# A minibinder for a YokE-like PH domain-containing protein

The target is a YokE-like PH domain-containing protein from Methanolobus.

Target sequence: MISKCTKERMREIEKVLGENEEIIDAVTGTVNGMLFGEKSDQLKGVLVLTPKRVLFHYKRKSGYYRSKMYPLEEISNIAFEKGILGANIQMQNSISSLKVTLIPLNENAEEFVRKTKLYISEIIRNKTCQVTGSHDTIEHIKKLSNLNKQGIITNEEFTAKKKQLLGI

Starting binder: GKLESYRRLRQLRREGKANYDRIGEVIEVLKGVDPEYARKAKEIVRERRDEFDDEALQVIYNNNIQFGMSVLEAEDPALALLN

In silico complex, binder last:
């Protein structure tokens, strides 16, 4: 699944992750590095999924690794797009967007996106279970409503989770 | 025909090494598979010729081969048995 990253690259990515935070999936790709304050509009790196976030991990010309972090609860949209020269992933939060291009087809960007959506839903479920019996149920329903409006979960998923939270 | 195009794409995949000449060969095969896709791919590669390093060229090469084989397999699923 994470077949295209070198062992060295995987070790470097793990350095920026939390204790017991595992890498779920990864795809290699290209972003406009000028949006990250870099000098190249074709910045190569690795888009990584963990249970907590998506991050883009890349090497600067200086040789230092950098990453751009997108906590899963802050992602408003993520989508797969078939491009002319390769697979693309587009992702947004409230303040920015990121487009990753030239993803090798054998890295299955569509599956990466599907998994990301599943882990976003799991974060919401875990927070709900963590506060069982809490007055925070209404706040969780508001968060679910926002995800539904943003297209991250379907109307059916929202309705089912809302009923579960309300005990109906 | 479609079988001959599929076999050519398989041969290009087996050869494995990407460069602009080999990408051109893949695109030429794709003209018989999906002409509009091939036209767009040729334009993008020509217009951005000096922007791609070897790793990017390999991705482009592999993706265009996979695209062509997938289109042909959708039209004749028996072709997948050749893999």

All structures and binding outcomes here are computed, not measured.

## The junction of helices 3 and 4 and its flanks

The first step mutates binder arginine 48 to lysine and glutamate 55 to lysine, which produces weaker predicted binding than the starting design, the initial baseline. Arg48 only grazes target Gln42, as Glu55 does target Lys44, and the variant cannot be placed reliably. A positive charge near Lys44 may be repelled, although neither mutation is tested alone.

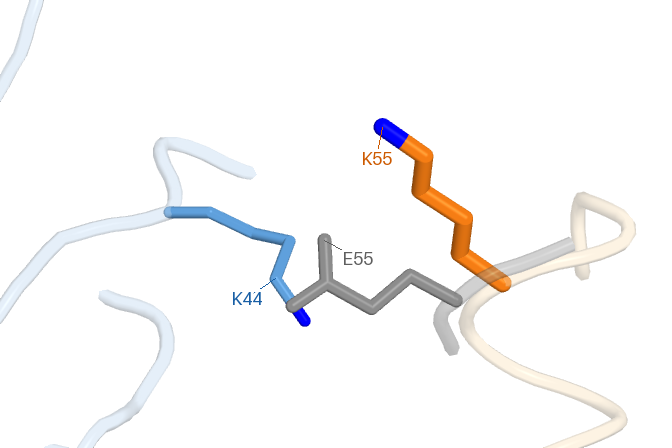
Glutamate 55 to lysine beside target Lys44, with the old side chain gray, the new one orange and the target blue. The close-ups each come from a single predicted structure, whose polar contacts are dashed; only those that persist from model to model count as bonds in the text.

Changing alanine 41 to tyrosine, glutamate 51 to serine and asparagine 63 to leucine is expected to make the binder inferior to the baseline. Binder Asn63, on helix 4, hydrogen-bonds to the backbone of target Leu85, Ile103 and Leu105, whereas the other mutated residues hardly reach the target. A leucine side chain cannot make such bonds, a plausible cost, though the new binding geometry is uncertain.

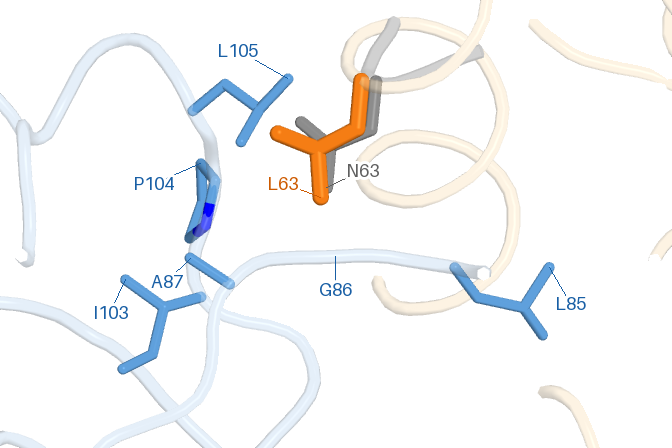
Asparagine 63 to leucine, overlaid on the earlier pose, with target Leu85, Ile103 and Leu105.

With phenylalanine 52 to aspartate and aspartate 53 to asparagine, modelled binding comes out weaker than for the baseline. In the binder's connecting loop, Phe52 rests against target Leu85 and Asp53 forms a salt bridge with target Lys44. No dependable arrangement emerges for the variant, but shifting the charge back one position probably sacrifices both interactions.

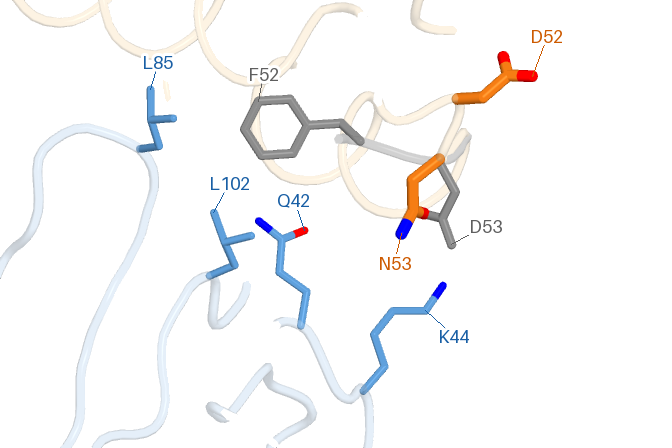
Phenylalanine 52 to aspartate and aspartate 53 to asparagine, overlaid on the earlier pose, with target Lys44 and Leu85.

Mutating glutamate 51 to arginine and isoleucine 60 to leucine reduces predicted binding, so the starting design remains the baseline. Binder Glu51 brushes target Gln42, and Ile60 lies against target Leu85. The charge reversal or the altered branching could be responsible; without a trustworthy model of the variant, the contacts cannot decide.

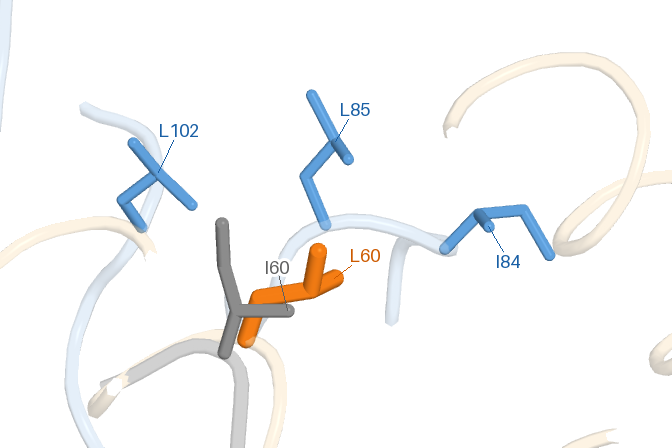
Isoleucine 60 to leucine near target Ile84, Leu85 and Leu102.

## Around target Lys44 and Leu85

Computationally, the binder carrying isoleucine 44 to alanine, alanine 56 to aspartate and phenylalanine 67 to tyrosine binds more favorably than the baseline and replaces it. Position 56, previously without a steady partner, now forms a salt bridge with target Lys44. Tyr67 meets target Lys82, where Phe67 only skimmed target Leu105, and binder Ala44 keeps target Leu85 but loses Ile84. The added charge pair is an attractive explanation, but the three mutations share the credit.

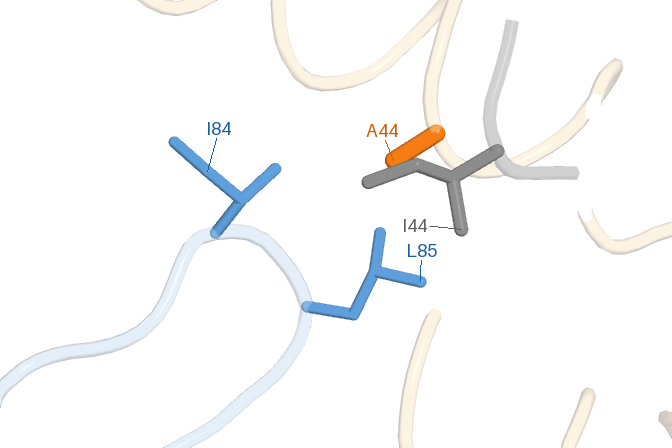
Isoleucine 44 to alanine beside target Ile84 and Leu85.

Against this new baseline, the variant with aspartate 53 to glutamate and aspartate 56 to glutamate ranks far lower for predicted binding. Both aspartates pair with target Lys44, and the lengthened version finds no convincing placement. Since charge is conserved, side-chain reach seems to matter at one or both positions.

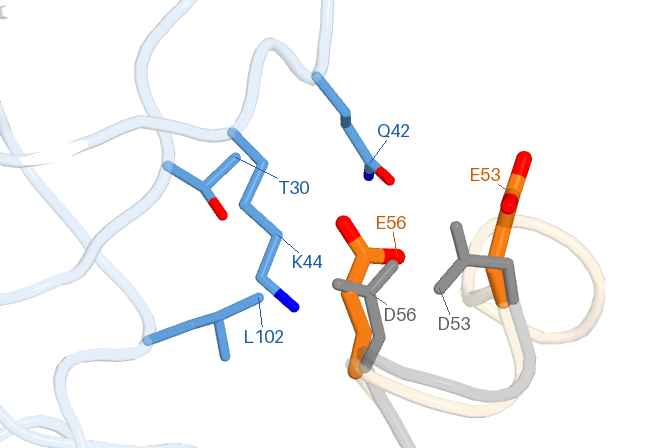
Aspartate 53 to glutamate and aspartate 56 to glutamate around target Gln42, Lys44 and Leu102.

The next step, aspartate 21 to lysine with asparagine 64 to phenylalanine, produces much tighter predicted binding and becomes the baseline. Asn64 scarcely reached target Ile84, whereas Phe64 packs against target Leu85, and binder Ala44 gains contact with Ile84. Fuller burial of this hydrophobic target loop probably helps. Position 21, on helix 2, has no lasting target contact in either form, though an indirect contribution remains possible.

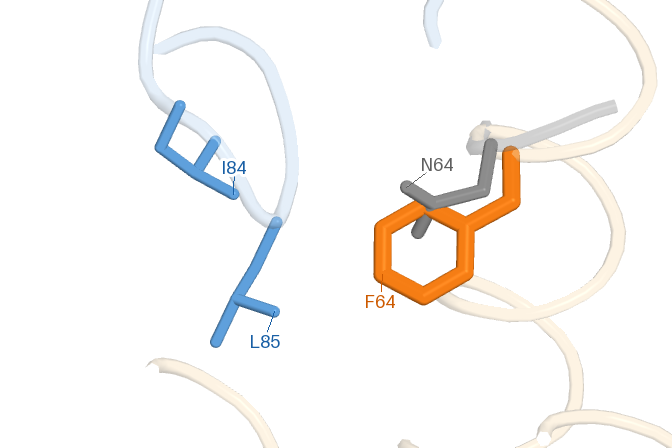
Asparagine 64 to phenylalanine beside target Ile84 and Leu85.

## The face of helix 4 and its neighbors

Changing alanine 41 to methionine and asparagine 63 to leucine is predicted to leave the binder far inferior to the baseline. Binder Asn63 here bonds to the backbone of target Leu85 and Leu105, linking two target loops. A variant with Leu63 again lacks a credible pose, consistent with a need for those bonds, although both such variants also enlarge Ala41 near target Ile84.

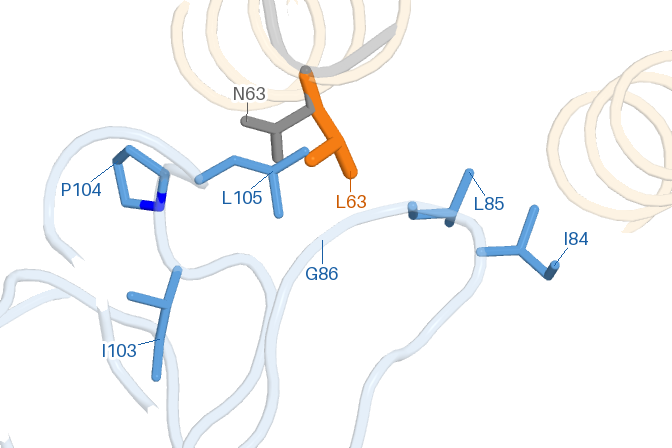
Asparagine 63 to leucine, overlaid on the earlier pose, with target Leu85, Pro104 and Leu105.

With glutamate 51 to alanine and isoleucine 60 to arginine, computed binding comes out far weaker than for the baseline. Binder Glu51 now bonds to target Gln42 through its backbone, which alanine could also do. Suspicion therefore falls on replacing Ile60, nestled against target Leu85 and Leu102, with a long charged residue, although the resulting complex is poorly defined.

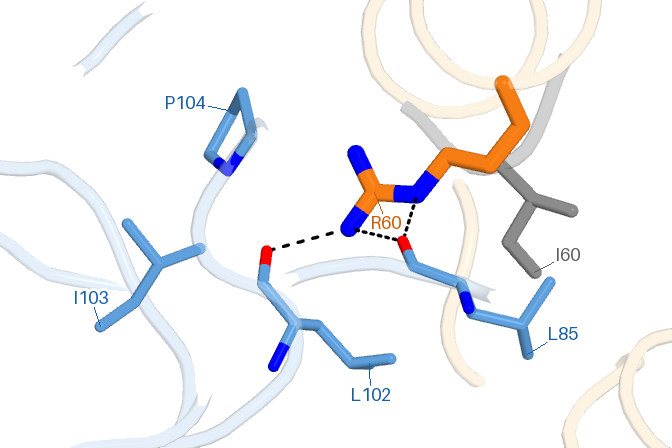
Isoleucine 60 to arginine near target Leu85, Leu102 and Pro104.

Mutating alanine 44 to glutamine and aspartate 56 to glutamate leaves predicted binding about as it was, and the baseline stands. Binder Gln44 retains contact with target Ile84 and Leu85. Glu56 still touches target Lys44 and Leu102 but exchanges the salt bridge for a hydrogen bond to target Gln42, perhaps an even trade.

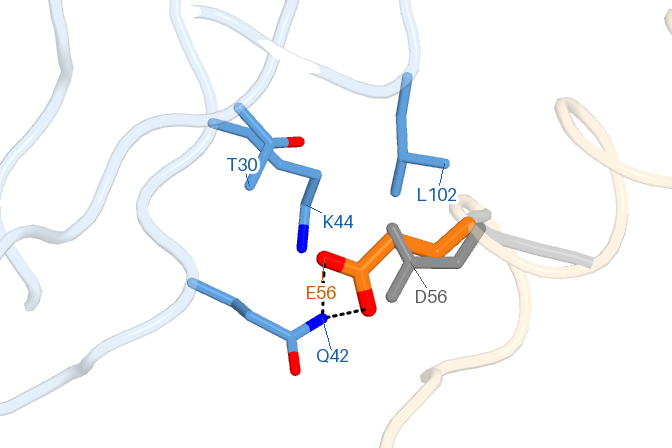
Aspartate 56 to glutamate among target Thr30, Gln42, Lys44 and Leu102.

Computationally, the binder carrying tyrosine 37 to arginine, glutamate 55 to leucine and aspartate 56 to glutamate binds less favorably than the baseline. Arg37 stays against target Ile84 but loses the tyrosine's hydrogen bond to that residue's backbone. Leu55 preserves packing with target Lys44, while Glu56 keeps the salt bridge and adds a bond to target Gln42. The missing tyrosine bond, or reduced negative charge near Lys44, may explain the decline.

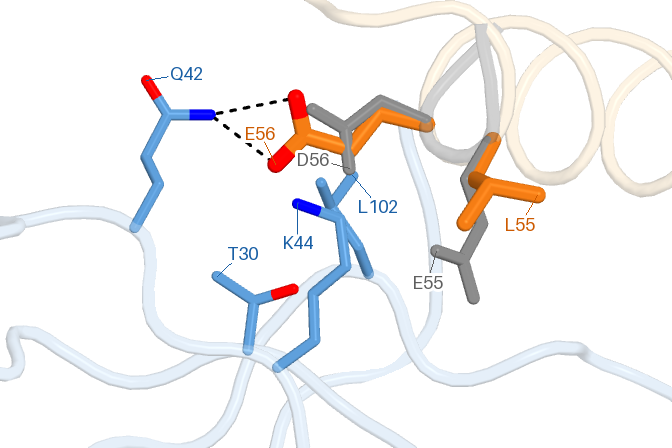
Aspartate 56 to glutamate and glutamate 55 to leucine near target Gln42, Lys44 and Leu102.

Compared with the baseline, the variant with aspartate 56 to proline and asparagine 63 to phenylalanine ranks far lower for modelled binding. Phe63 lies across target Leu85, Gly86, Ala87 and Leu105 without the asparagine's hydrogen bonds. Binder positions 53 and 56 both lose their salt bridges to target Lys44, and proline may also disturb the local backbone. New links from binder Glu55 to Lys44 and from Gln66 to the Leu105 backbone apparently cannot compensate.

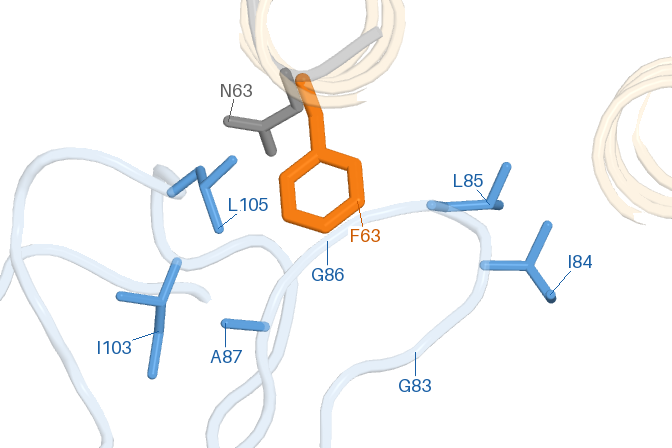
Asparagine 63 to phenylalanine with target Leu85, Gly86, Ala87 and Leu105.

The following step, glutamate 55 to serine with isoleucine 60 to alanine, produces much weaker predicted binding. Ser55 hydrogen-bonds to target Lys44 in place of packing, while Ala60 keeps target Leu85 but no longer reaches Leu102. Binder Asn63 shifts a bond from target Leu85 to Gly83, and Glu51 loses target Gln42 and approaches the like-charged target Asp41. An underfilled position 60 may let the interface slip.

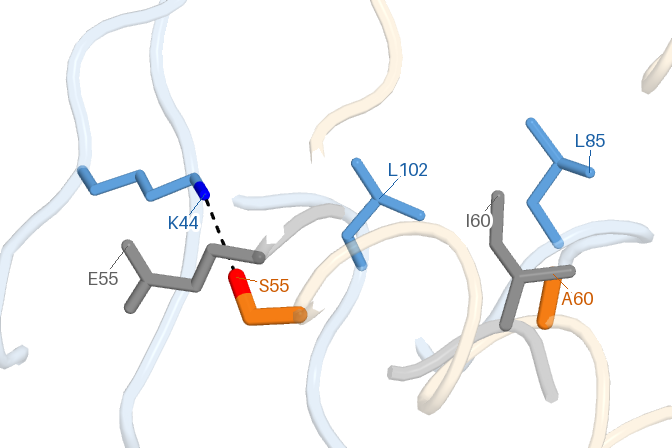
Isoleucine 60 to alanine and glutamate 55 to serine with target Lys44, Leu85 and Leu102.

## Helix 3 and the connecting loop

Changing alanine 44 to glycine, arginine 48 to proline and phenylalanine 52 to tyrosine is expected to make the binder inferior to the baseline. Gly44 loses target Ile84 and only grazes Leu85, Pro48 gives up the arginine's faint contacts, and Tyr52 still meets Leu85. Glycine and proline both tend to destabilize helices, so helix 3 may suffer beyond the lost packing.

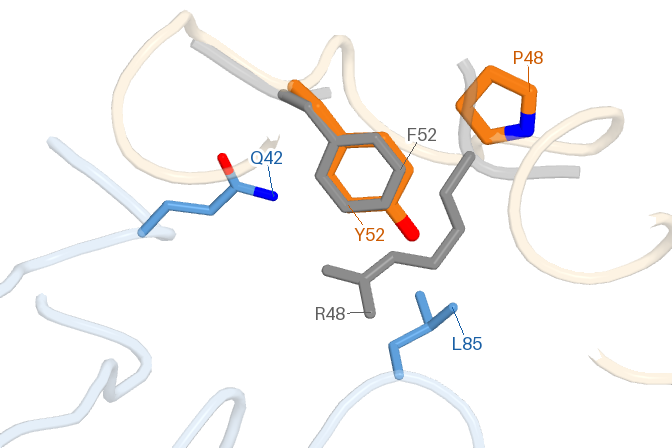
Phenylalanine 52 to tyrosine and arginine 48 to proline near target Gln42 and Leu85.

With tyrosine 37 to isoleucine, aspartate 53 to glutamate and valine 59 to proline, predicted binding comes out far weaker than for the baseline. The original residues engage target Ile84, Lys44 and Pro104, respectively, and the variant has no reliable placement. Glu53 again accompanies a large decline, but the lost tyrosine hydroxyl and a proline within helix 4 are also plausible causes.

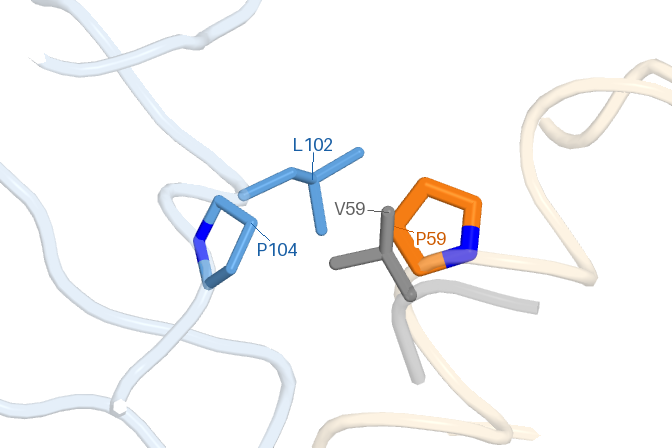
Valine 59 to proline beside target Leu102 and Pro104.

Mutating leucine 3 to lysine, glutamate 51 to phenylalanine and phenylalanine 52 to leucine leaves computed binding essentially unchanged, and the baseline is retained. Position 3 has no steady target contact either way. Position 51 loses its bond to target Gln42 and position 52 its contact with target Leu85, while binder Gln66 gains target Asn106. The lost interactions thus appear dispensable or readily offset.

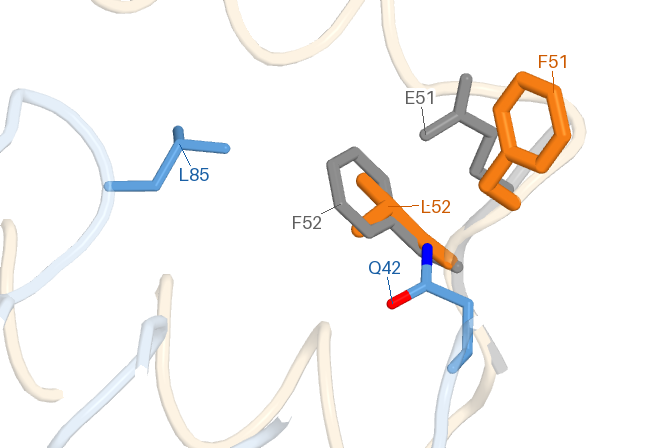
Glutamate 51 to phenylalanine and phenylalanine 52 to leucine near target Gln42 and Leu85.

## The interface as a whole

The best design combines isoleucine 44 to alanine, alanine 56 to aspartate and phenylalanine 67 to tyrosine with aspartate 21 to lysine and asparagine 64 to phenylalanine. It is predicted to bind far better than the start, with a confidently modelled interface.

Final binder: GKLESYRRLRQLRREGKANYKRIGEVIEVLKGVDPEYARKAKEAVRERRDEFDDEDLQVIYNNFIQYGMSVLEAEDPALALLN

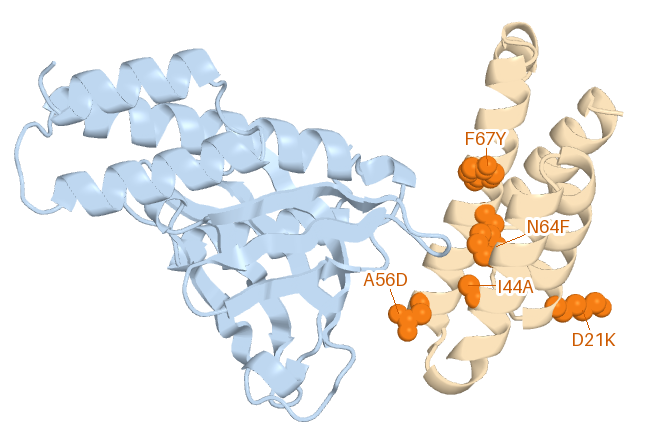
The final complex, with the target pale blue, the binder pale orange and side chains that differ from the start as orange spheres.

The predictions favor hydrophobic cover for target Ile84 and Leu85: binder Tyr37, which also bonds to the target backbone, the aliphatic stem of Lys40, Ala44, an aromatic Phe64, and an Ile60 that also reaches target Leu102. They favor an asparagine at binder position 63 to bond to the backbone of both target loops, flanked by Val59 against target Pro104 and Gln66 against target Leu105. Target Lys44 is best met by acidic residues at binder positions 53, 55 and 56, with aspartate apparently preferred at 53 and glutamate sometimes tolerated at 56.

Because mutations always come in groups, these preferences remain inferences. Binder positions 44, 51 and 52 allow some variation, but the predictions argue against hydrophobic replacements at 63, small or charged residues at 60, positive charge beside target Lys44, and proline or glycine in the contacting helices.